# Designing a minibinder for a bacterial co-chaperone DjlA N-terminal domain-containing protein

Target: MYALRLEPEFINNLTPEGRRWLARAVVNMINIDGKLDPNEMPYMHDAVILIDEMERTELLENAQKRKYMDLPNLTTDRKYVGELLYYFASIVAADSKISPSEVEFLKALGAKLGLPEQAVQDALDWTTKYLELQKIRLDSEIELANISPLYQTVESKLHEIDAQRK

Starting binder: QLDKAKKRFLTRLAEFNIKKYKEMIELLDEEDDDDDDDDPKIRAIKRMLRKMIEMLEEIIEAQ

Structure prediction before any mutation:
Amino acid sequence: MYALRLEPEFINNLTPEGRRWLARAVVNMINIDGKLDPNEMPYMHDAVILIDEMERTELLENAQKRKYMDLPNLTTDRKYVGELLYYFASIVAADSKISPSEVEFLKALGAKLGLPEQAVQDALDWTTKYLELQKIRLDSEIELANISPLYQTVESKLHEIDAQRK
Amino acid sequence: QLDKAKKRFLTRLAEFNIKKYKEMIELLDEEDDDDDDDDPKIRAIKRMLRKMIEMLEEIIEAQ
Repeated sequence: MYALRLEPEFINNLTPEGRRWLARAVVNMINIDGKLDPNEMPYMHDAVILIDEMERTELLENAQKRKYMDLPNLTTDRKYVGELLYYFASIVAADSKISPSEVEFLKALGAKLGLPEQAVQDALDWTTKYLELQKIRLDSEIELANISPLYQTVESKLHEIDAQRK
Repeated sequence: QLDKAKKRFLTRLAEFNIKKYKEMIELLDEEDDDDDDDDPKIRAIKRMLRKMIEMLEEIIEAQ
């Protein structure tokens, strides 16, 4: 399932401390339950480009070895804490029901962002609506595929076109 | 701030899928043979894609 990526404008406005914090949080997210392959995740790519080369080795090593990184309280970038919270909420909800481990990750993340518990609960409620929308959309795509194999052919062609644009 | 982030992420999901479905309609229309426009299965696919686009546009407007 497609997960939303950070906008370049948002990334450009983060301080170096905020970028390091985000990269460490991504590693910790990838290591929840070991559900995601760090080498195949666009989120890991996005984390690596946020920080300088000296810090990338530690980031990649912890991701590869499934080790959690120390995540301090974020004291900078206060006007972006909502964006950060909803970024991670959208990812943990991307293709599956939110696991208890993912709920605990979001709760811990919200605390590190200095957000009240209600803000995290609101984000969890939002993921329920996000998942409901995605279920309606995916069920509709299954119905489209049942009308004709042409739907899947066109979808594959679009995927090839998008890959070449990068 | 939190409400703005919530709106932005849901809007971006909707816009991504609207773009996807519009491009799929264009690919279905780009068949060199206009006989594909008369195929009832192709018409059903396009109709459903347009309904999905409308649903997503309503979600954006509700934000």

Every structure and binding outcome here is a computational prediction; nothing has been measured.

## Lys6Leu

Problem: The starting binder is our working design. Its Lys6, in the first helix, rests against target Tyr86 and Trp126. Is predicted binding better after Lys6Leu, or not?

Solution: It is far worse, and the mutant has no reliable pose. Branched leucine may fit poorly beside these rings. Lys6 stays.

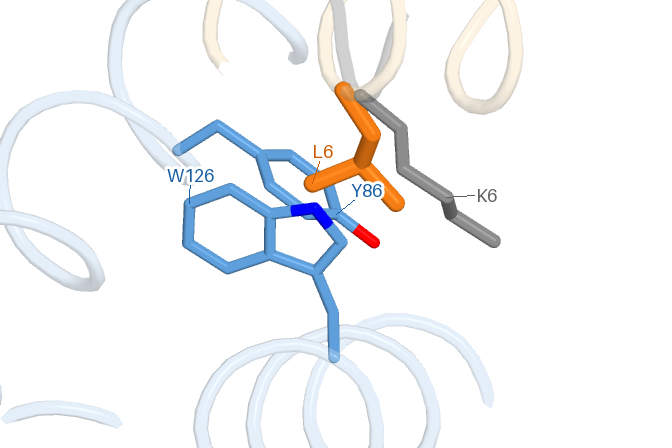
Lys6Leu overlaid on the earlier pose, with the old side chain gray, the new one orange, and target Tyr86 and Trp126 blue. The close-ups each come from a single predicted structure, whose polar contacts are dashed; the text counts only contacts that most of the models share.

## Phe9Arg

Problem: Binder Phe9, in the first helix, nestles among target Glu83, Tyr86, Tyr87 and Trp126. Does the Phe9Arg mutant hold the target more tightly?

Solution: Seemingly not; its predicted grip stays similar. Arginine still touches Tyr87 and Trp126, and hydrogen-bonds to the target's Ser90 and Leu4 backbone, perhaps offsetting the lost ring. Phe9 stays.

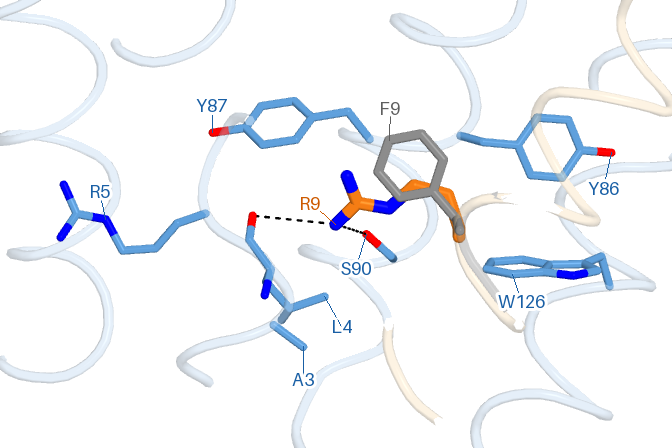
Phe9Arg with target Leu4, Tyr86, Tyr87, Ser90 and Trp126.

## Tyr21Asn

Problem: Binder Tyr21, midway along the first helix, touches and hydrogen-bonds to target Arg137 and Glu141. Can we order Tyr21Asn without worrying about losing binding?

Solution: No, predicted binding drops, and no dependable pose emerges. Asparagine can form hydrogen bonds but is probably too short to replace tyrosine here. Tyr21 stays.

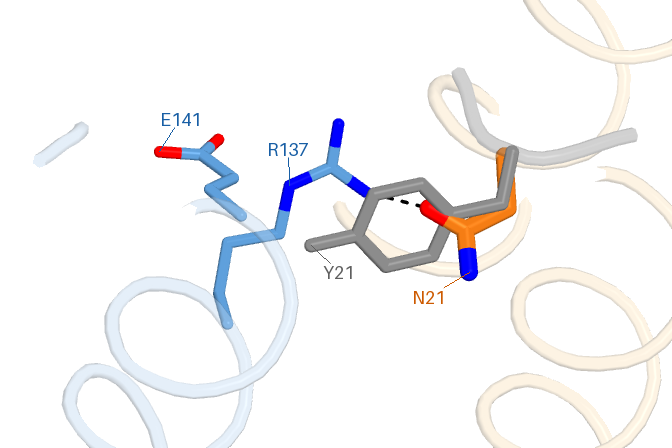
Tyr21Asn with target Arg137 and Glu141.

## Ile45Ala

Problem: Binder Ile45, in the second helix, lies against target Leu144, Ile147 and Tyr151. Is Ile45Ala expected to keep, gain or lose binding?

Solution: It is expected to lose a great deal, and its placement becomes uncertain. Alanine probably leaves this hydrophobic patch underfilled. Ile45 stays.

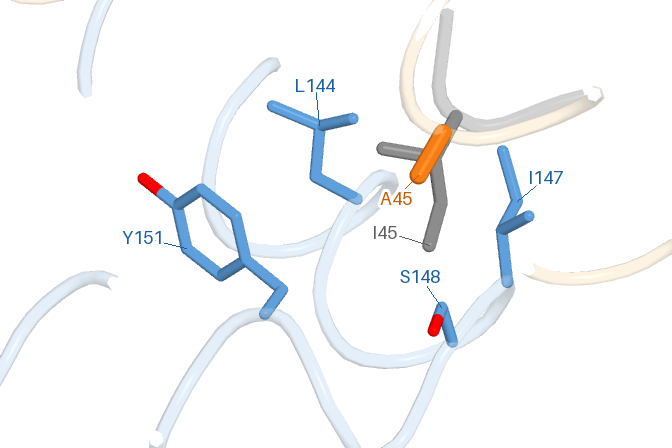
Ile45Ala with target Leu144, Ile147 and Tyr151.

## Phe9Tyr/Leu27Asn

Problem: Binder Phe9 meets target Glu83, Tyr86, Tyr87 and Trp126. Further along the helix, Leu27 meets target Val154, Lys157, Leu158 and Ile161. Does Phe9Tyr/Leu27Asn make the association less stable?

Solution: Yes, far less stable in the prediction, with no trustworthy pose. Polar asparagine may suit its greasy surroundings poorly, or tyrosine's hydroxyl may crowd its site; the effects cannot be separated. Neither mutation is kept.

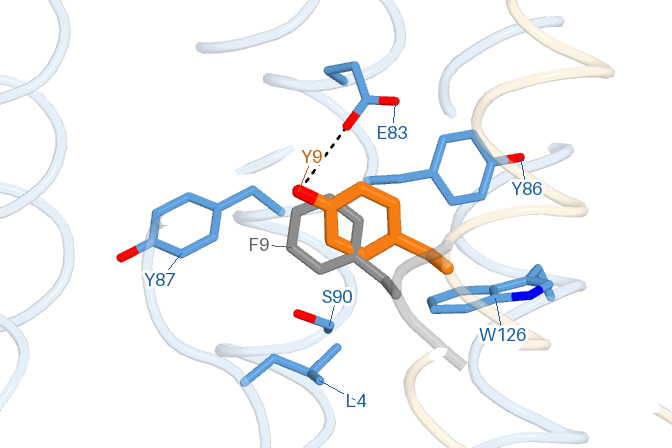
Phe9Tyr with target Glu83, Tyr86, Tyr87 and Trp126.

## Phe16His

Problem: Binder Phe16, in the first helix, leans on target Tyr2, a loop residue. What happens to binding with Phe16His?

Solution: It is predicted to go up. Histidine touches the same Tyr2, so the contacts do not explain the gain, though a more polar ring might suit the spot. His16 joins the working design.

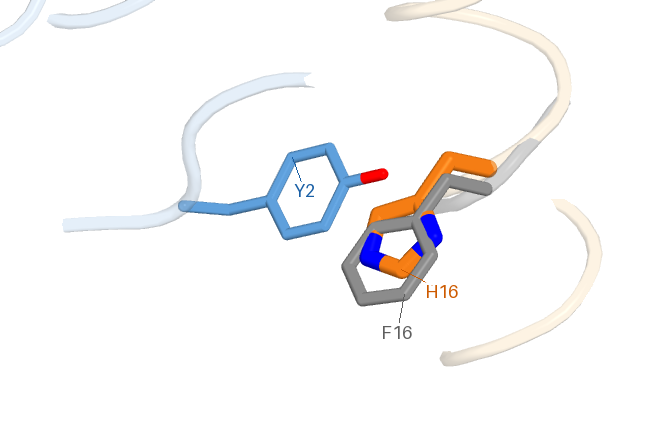
Phe16His with target Tyr2.

## Lys6Gly

Problem: Binder Lys6 touches target Tyr86 and Trp126, and makes a backbone hydrogen bond to Trp126. Is predicted binding better after Lys6Gly, or not?

Solution: Not better; about unchanged. The backbone bond survives, and binder Leu10 now reaches target Trp126 and Tyr130. Lysine's side chain seems dispensable, suggesting that leucine's earlier trouble lay in its own shape. Lys6 stays.

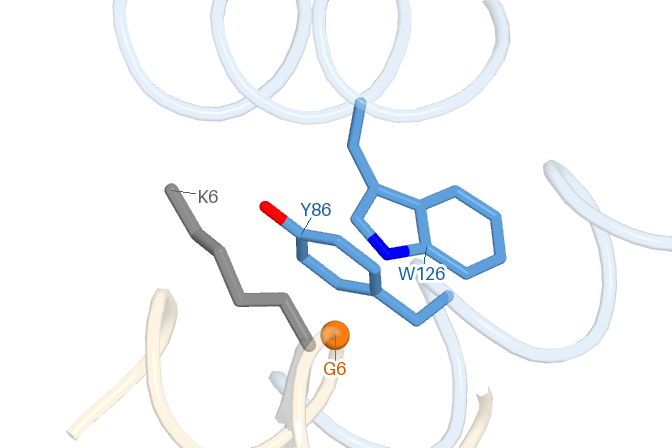
Lys6Gly with target Tyr86 and Trp126.

## Leu13Phe

Problem: Binder Leu13, in the first helix, sits against target Tyr130, Leu133 and Gln134. Does the Leu13Phe mutant hold the target more tightly?

Solution: Seemingly yes, in the model. Phenylalanine keeps those partners and adds target Tyr2 and Arg137. The larger ring probably fills the site better, outweighing binder Asn17's lost hydrogen bond to Arg137. Phe13 is carried forward.

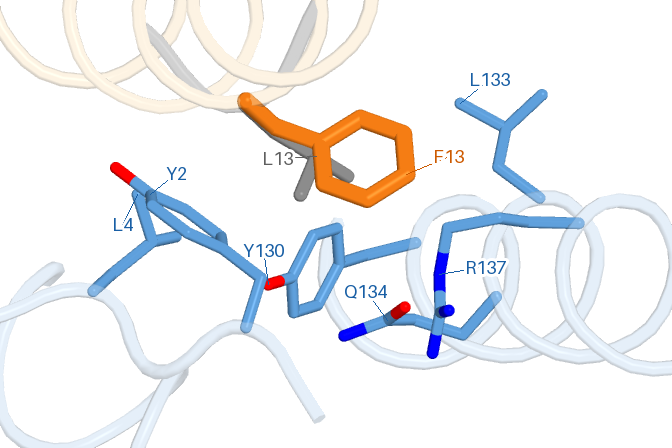
Leu13Phe with target Tyr2, Tyr130, Leu133, Gln134 and Arg137.

## Lys20Arg

Problem: Binder Lys20, in the first helix, forms salt bridges with target Glu141 and Glu155. Can we order Lys20Arg without worrying about losing binding?

Solution: Yes, predicted binding holds steady. Arginine preserves both bridges and touches target Leu158, but sits near the like-charged target Arg137. Either positive side chain appears to serve. Lys20 stays.

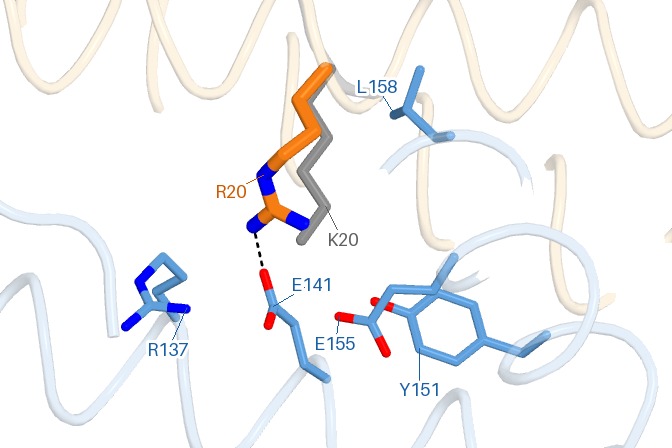
Lys20Arg with target Arg137, Glu141, Glu155 and Leu158.

## Leu28Phe/Leu49Trp

Problem: Binder Leu28, in the first helix, touches target Leu150 and Val154; Leu49, in the second, touches target Leu144. Is Leu28Phe/Leu49Trp expected to keep, gain or lose binding?

Solution: A large loss is expected, with no convincing pose. Either bulky ring could crowd the interface or disturb the binder's own helix packing. Both leucines stay.

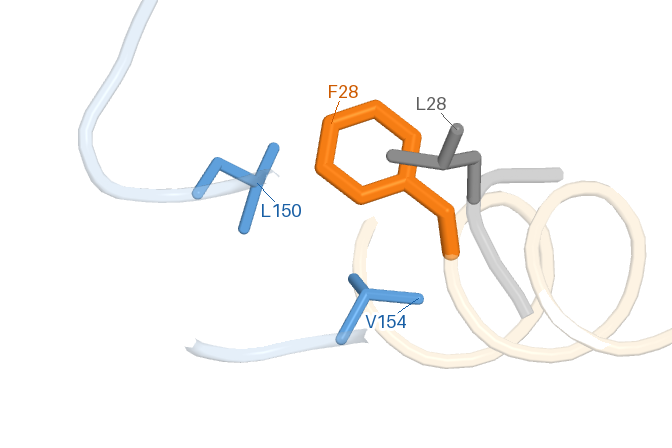
Leu28Phe overlaid on the earlier pose, with target Leu150 and Val154.

## Met24Leu

Problem: Binder Met24, in the first helix, contacts target Tyr151, Val154 and Glu155. Does Met24Leu make the association less stable?

Solution: No, predicted stability is about the same. Leucine keeps these neighbours and adds target Leu158, while binder Glu31 gains a salt bridge with target Lys157. Similarly sized hydrophobic residues seem interchangeable here. Met24 stays.

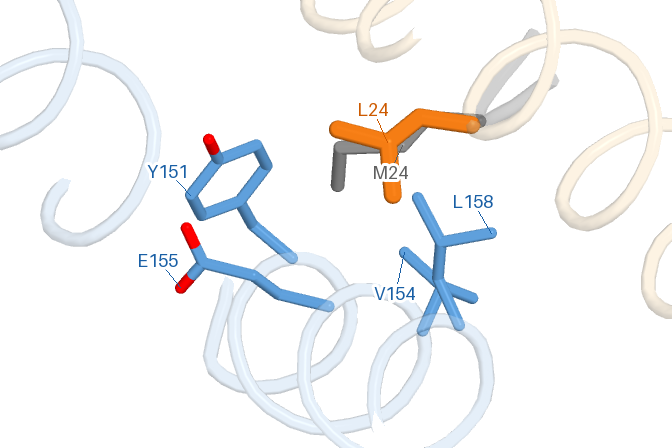
Met24Leu with target Tyr151, Val154, Glu155 and Leu158.

## Gln1Ser/Phe9Met

Problem: In the working design, Gln1 hydrogen-bonds to the target backbone at Arg78, Val81 and Gly82. Binder Phe9 touches target Leu4, Glu83, Tyr86, Tyr87 and Trp126. What happens to binding with Gln1Ser/Phe9Met?

Solution: It is predicted to rise. Ser1 makes no lasting contact, and Met9 retains only Leu4, Tyr86 and Trp126. Binder Arg8 switches its salt bridge from target Glu83 to Glu7. Flexible methionine might ease the fit, but the contacts do not explain the gain, and neither mutation can be credited alone. Both are carried forward.

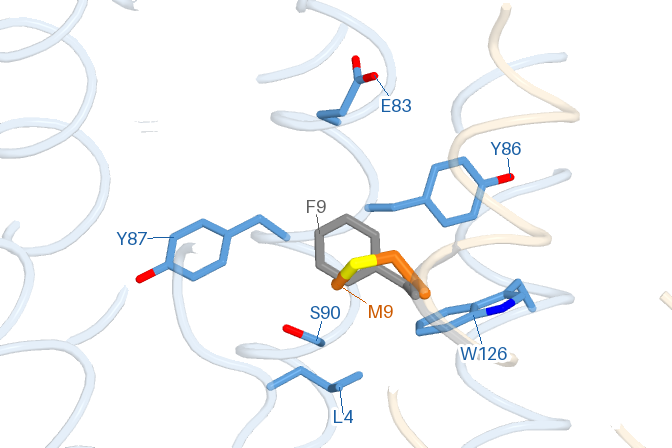
Phe9Met with target Leu4, Glu83, Tyr86, Tyr87 and Trp126.

## Met9Arg/Lys41Asn

Problem: Binder Met9 touches target Leu4, Tyr86 and Trp126, while Lys41, in the second helix, touches target Ile147 and Ser148. Is predicted binding better after Met9Arg/Lys41Asn, or not?

Solution: Not better; much the same. Arginine adds target Tyr87 and hydrogen bonds to Ser90 and the Leu4 backbone. Asparagine keeps lysine's partners, hinting that charge matters little at 41. Neither is adopted.

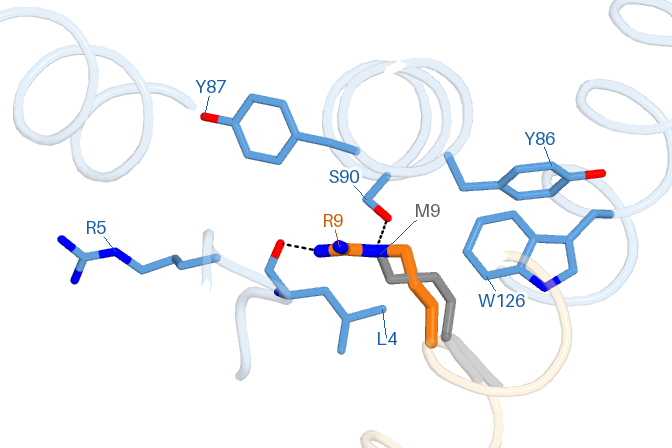
Met9Arg with target Leu4, Tyr86, Tyr87, Ser90 and Trp126.

## Met24Leu with Ser1 and Met9 in place

Problem: Binder Met24 still lies against target Tyr151, Val154 and Glu155. Does the Met24Leu mutant hold the target more tightly in this background?

Solution: Seemingly not; the modelled grip stays similar. Leucine again adds target Leu158 without evident benefit, so an extra contact need not mean an improvement. Met24 stays.

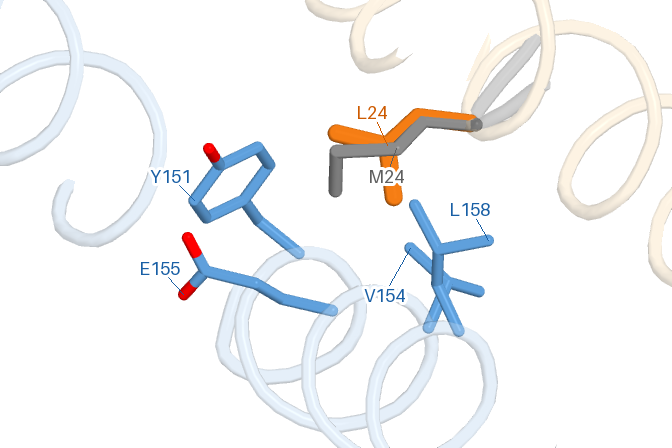
Met24Leu with target Tyr151, Val154, Glu155 and Leu158.

## Lys20Tyr

Problem: Binder Lys20 pairs with target Glu141 and Glu155, close to target Arg137. Can we order Lys20Tyr without worrying about losing binding?

Solution: No, binding is predicted to fall. Tyrosine hydrogen-bonds to target Glu155 and His159 and touches Leu158, but both salt bridges vanish. Since arginine was tolerated, positive charge is probably what matters. Lys20 stays.

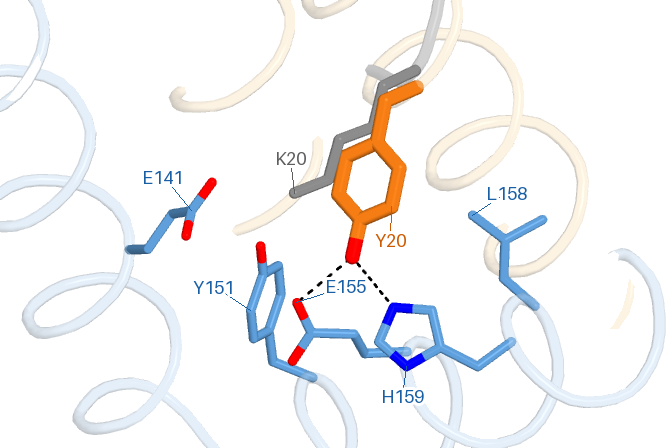
Lys20Tyr with target Glu141, Glu155, Leu158 and His159.

## Met9Arg

Problem: Binder Met9 rests on target Leu4, Tyr86 and Trp126. Is Met9Arg alone expected to keep, gain or lose binding?

Solution: It is likely to keep it. Arginine retains those contacts, reaches target Tyr87, hydrogen-bonds to Ser90 and the Leu4 backbone, and forms a salt bridge with Glu83. The cost of shielding its charge from water may cancel these gains. Met9 stays.

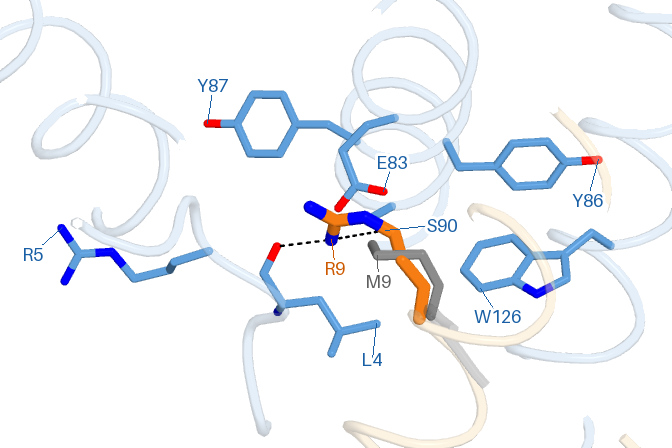
Met9Arg with target Leu4, Glu83, Tyr86, Tyr87, Ser90 and Trp126.

## Met9Arg/Ile45Met

Problem: Binder Met9 contacts target Leu4, Tyr86 and Trp126, and Ile45 contacts target Leu144, Ile147 and Tyr151. Does Met9Arg/Ile45Met make the association less stable?

Solution: Yes, the predicted association weakens. Arg9 makes its familiar hydrogen bonds, and Met45 extends to target Ser148 and Leu150. Because Met9Arg alone was neutral, Ile45Met is the likelier cause. Together with the alanine result, this suggests that isoleucine's size and branched shape both count. Neither is kept.

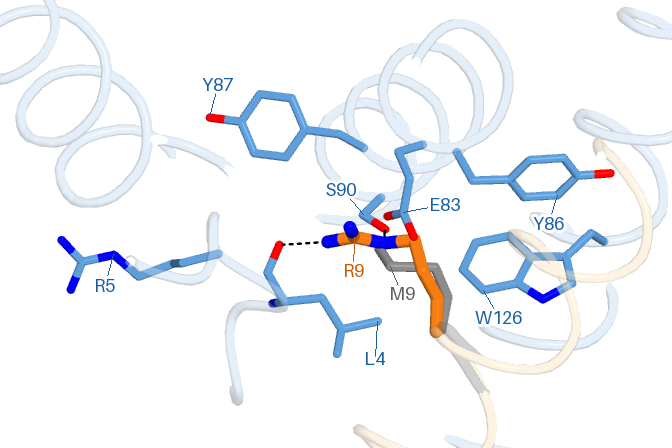
Met9Arg with target Leu4, Tyr86, Tyr87, Ser90 and Trp126.

## Asn17Met/Met48Ile

Problem: Binder Asn17, in the first helix, only grazes target Arg137. Met48, in the second, lies along target Ser140, Glu143 and Leu144. What happens to binding with Asn17Met/Met48Ile?

Solution: It is predicted to go down. Met17 settles against Arg137, but Ile48 misses Ser140, and binder Ala44 and Met52 lose touch with target Ile147 and Leu144, respectively. Looser packing of the second helix may be responsible, though neither mutation is tested alone. Both are dropped.

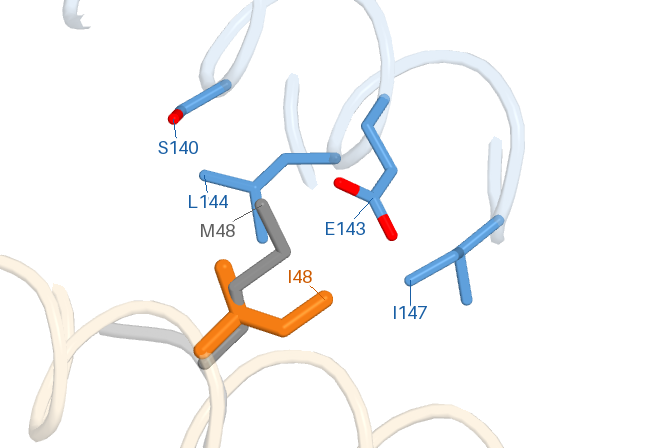
Met48Ile with target Ser140, Glu143, Leu144 and Ile147.

## The resulting design

The best design carries Gln1Ser/Phe9Met/Leu13Phe/Phe16His. It is predicted to bind far better than the starting binder, and its interface is modelled with confidence.

Final binder: SLDKAKKRMLTRFAEHNIKKYKEMIELLDEEDDDDDDDDPKIRAIKRMLRKMIEMLEEIIEAQ

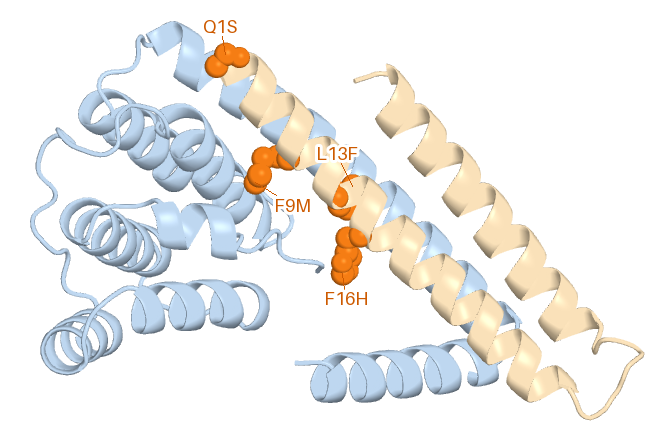
The whole final complex, with the target pale blue, the binder pale orange and side chains differing from the start as orange spheres.

## What this target wants

The predictions favor two binder helices with well-fitted hydrophobic side chains. On the first, they prefer phenylalanine to leucine at 13, against target Tyr130 and Leu133, and histidine to phenylalanine at 16, beside target Tyr2. Position 9, by target Tyr86 and Trp126, accepts several long or aromatic residues: methionine is adopted alongside Ser1, and arginine does about as well.

Near target Glu141 and Glu155, the predictions favor lysine or arginine at binder position 20, with tyrosine's reach at 21. Position 24 takes methionine or leucine. On the second helix, they favor isoleucine at 45, against target Leu144, Ile147 and Tyr151. Leu27, Leu28, Met48 and Leu49 also line the interface and seem worth keeping, although each is changed only in a double mutant.

The predictions argue against leucine at 6, tyrosine at 20, asparagine at 21, alanine and probably methionine at 45, and the pairs Phe9Tyr/Leu27Asn, Leu28Phe/Leu49Trp and Asn17Met/Met48Ile. Overall, they favor matching shape and charge over simply adding contacts.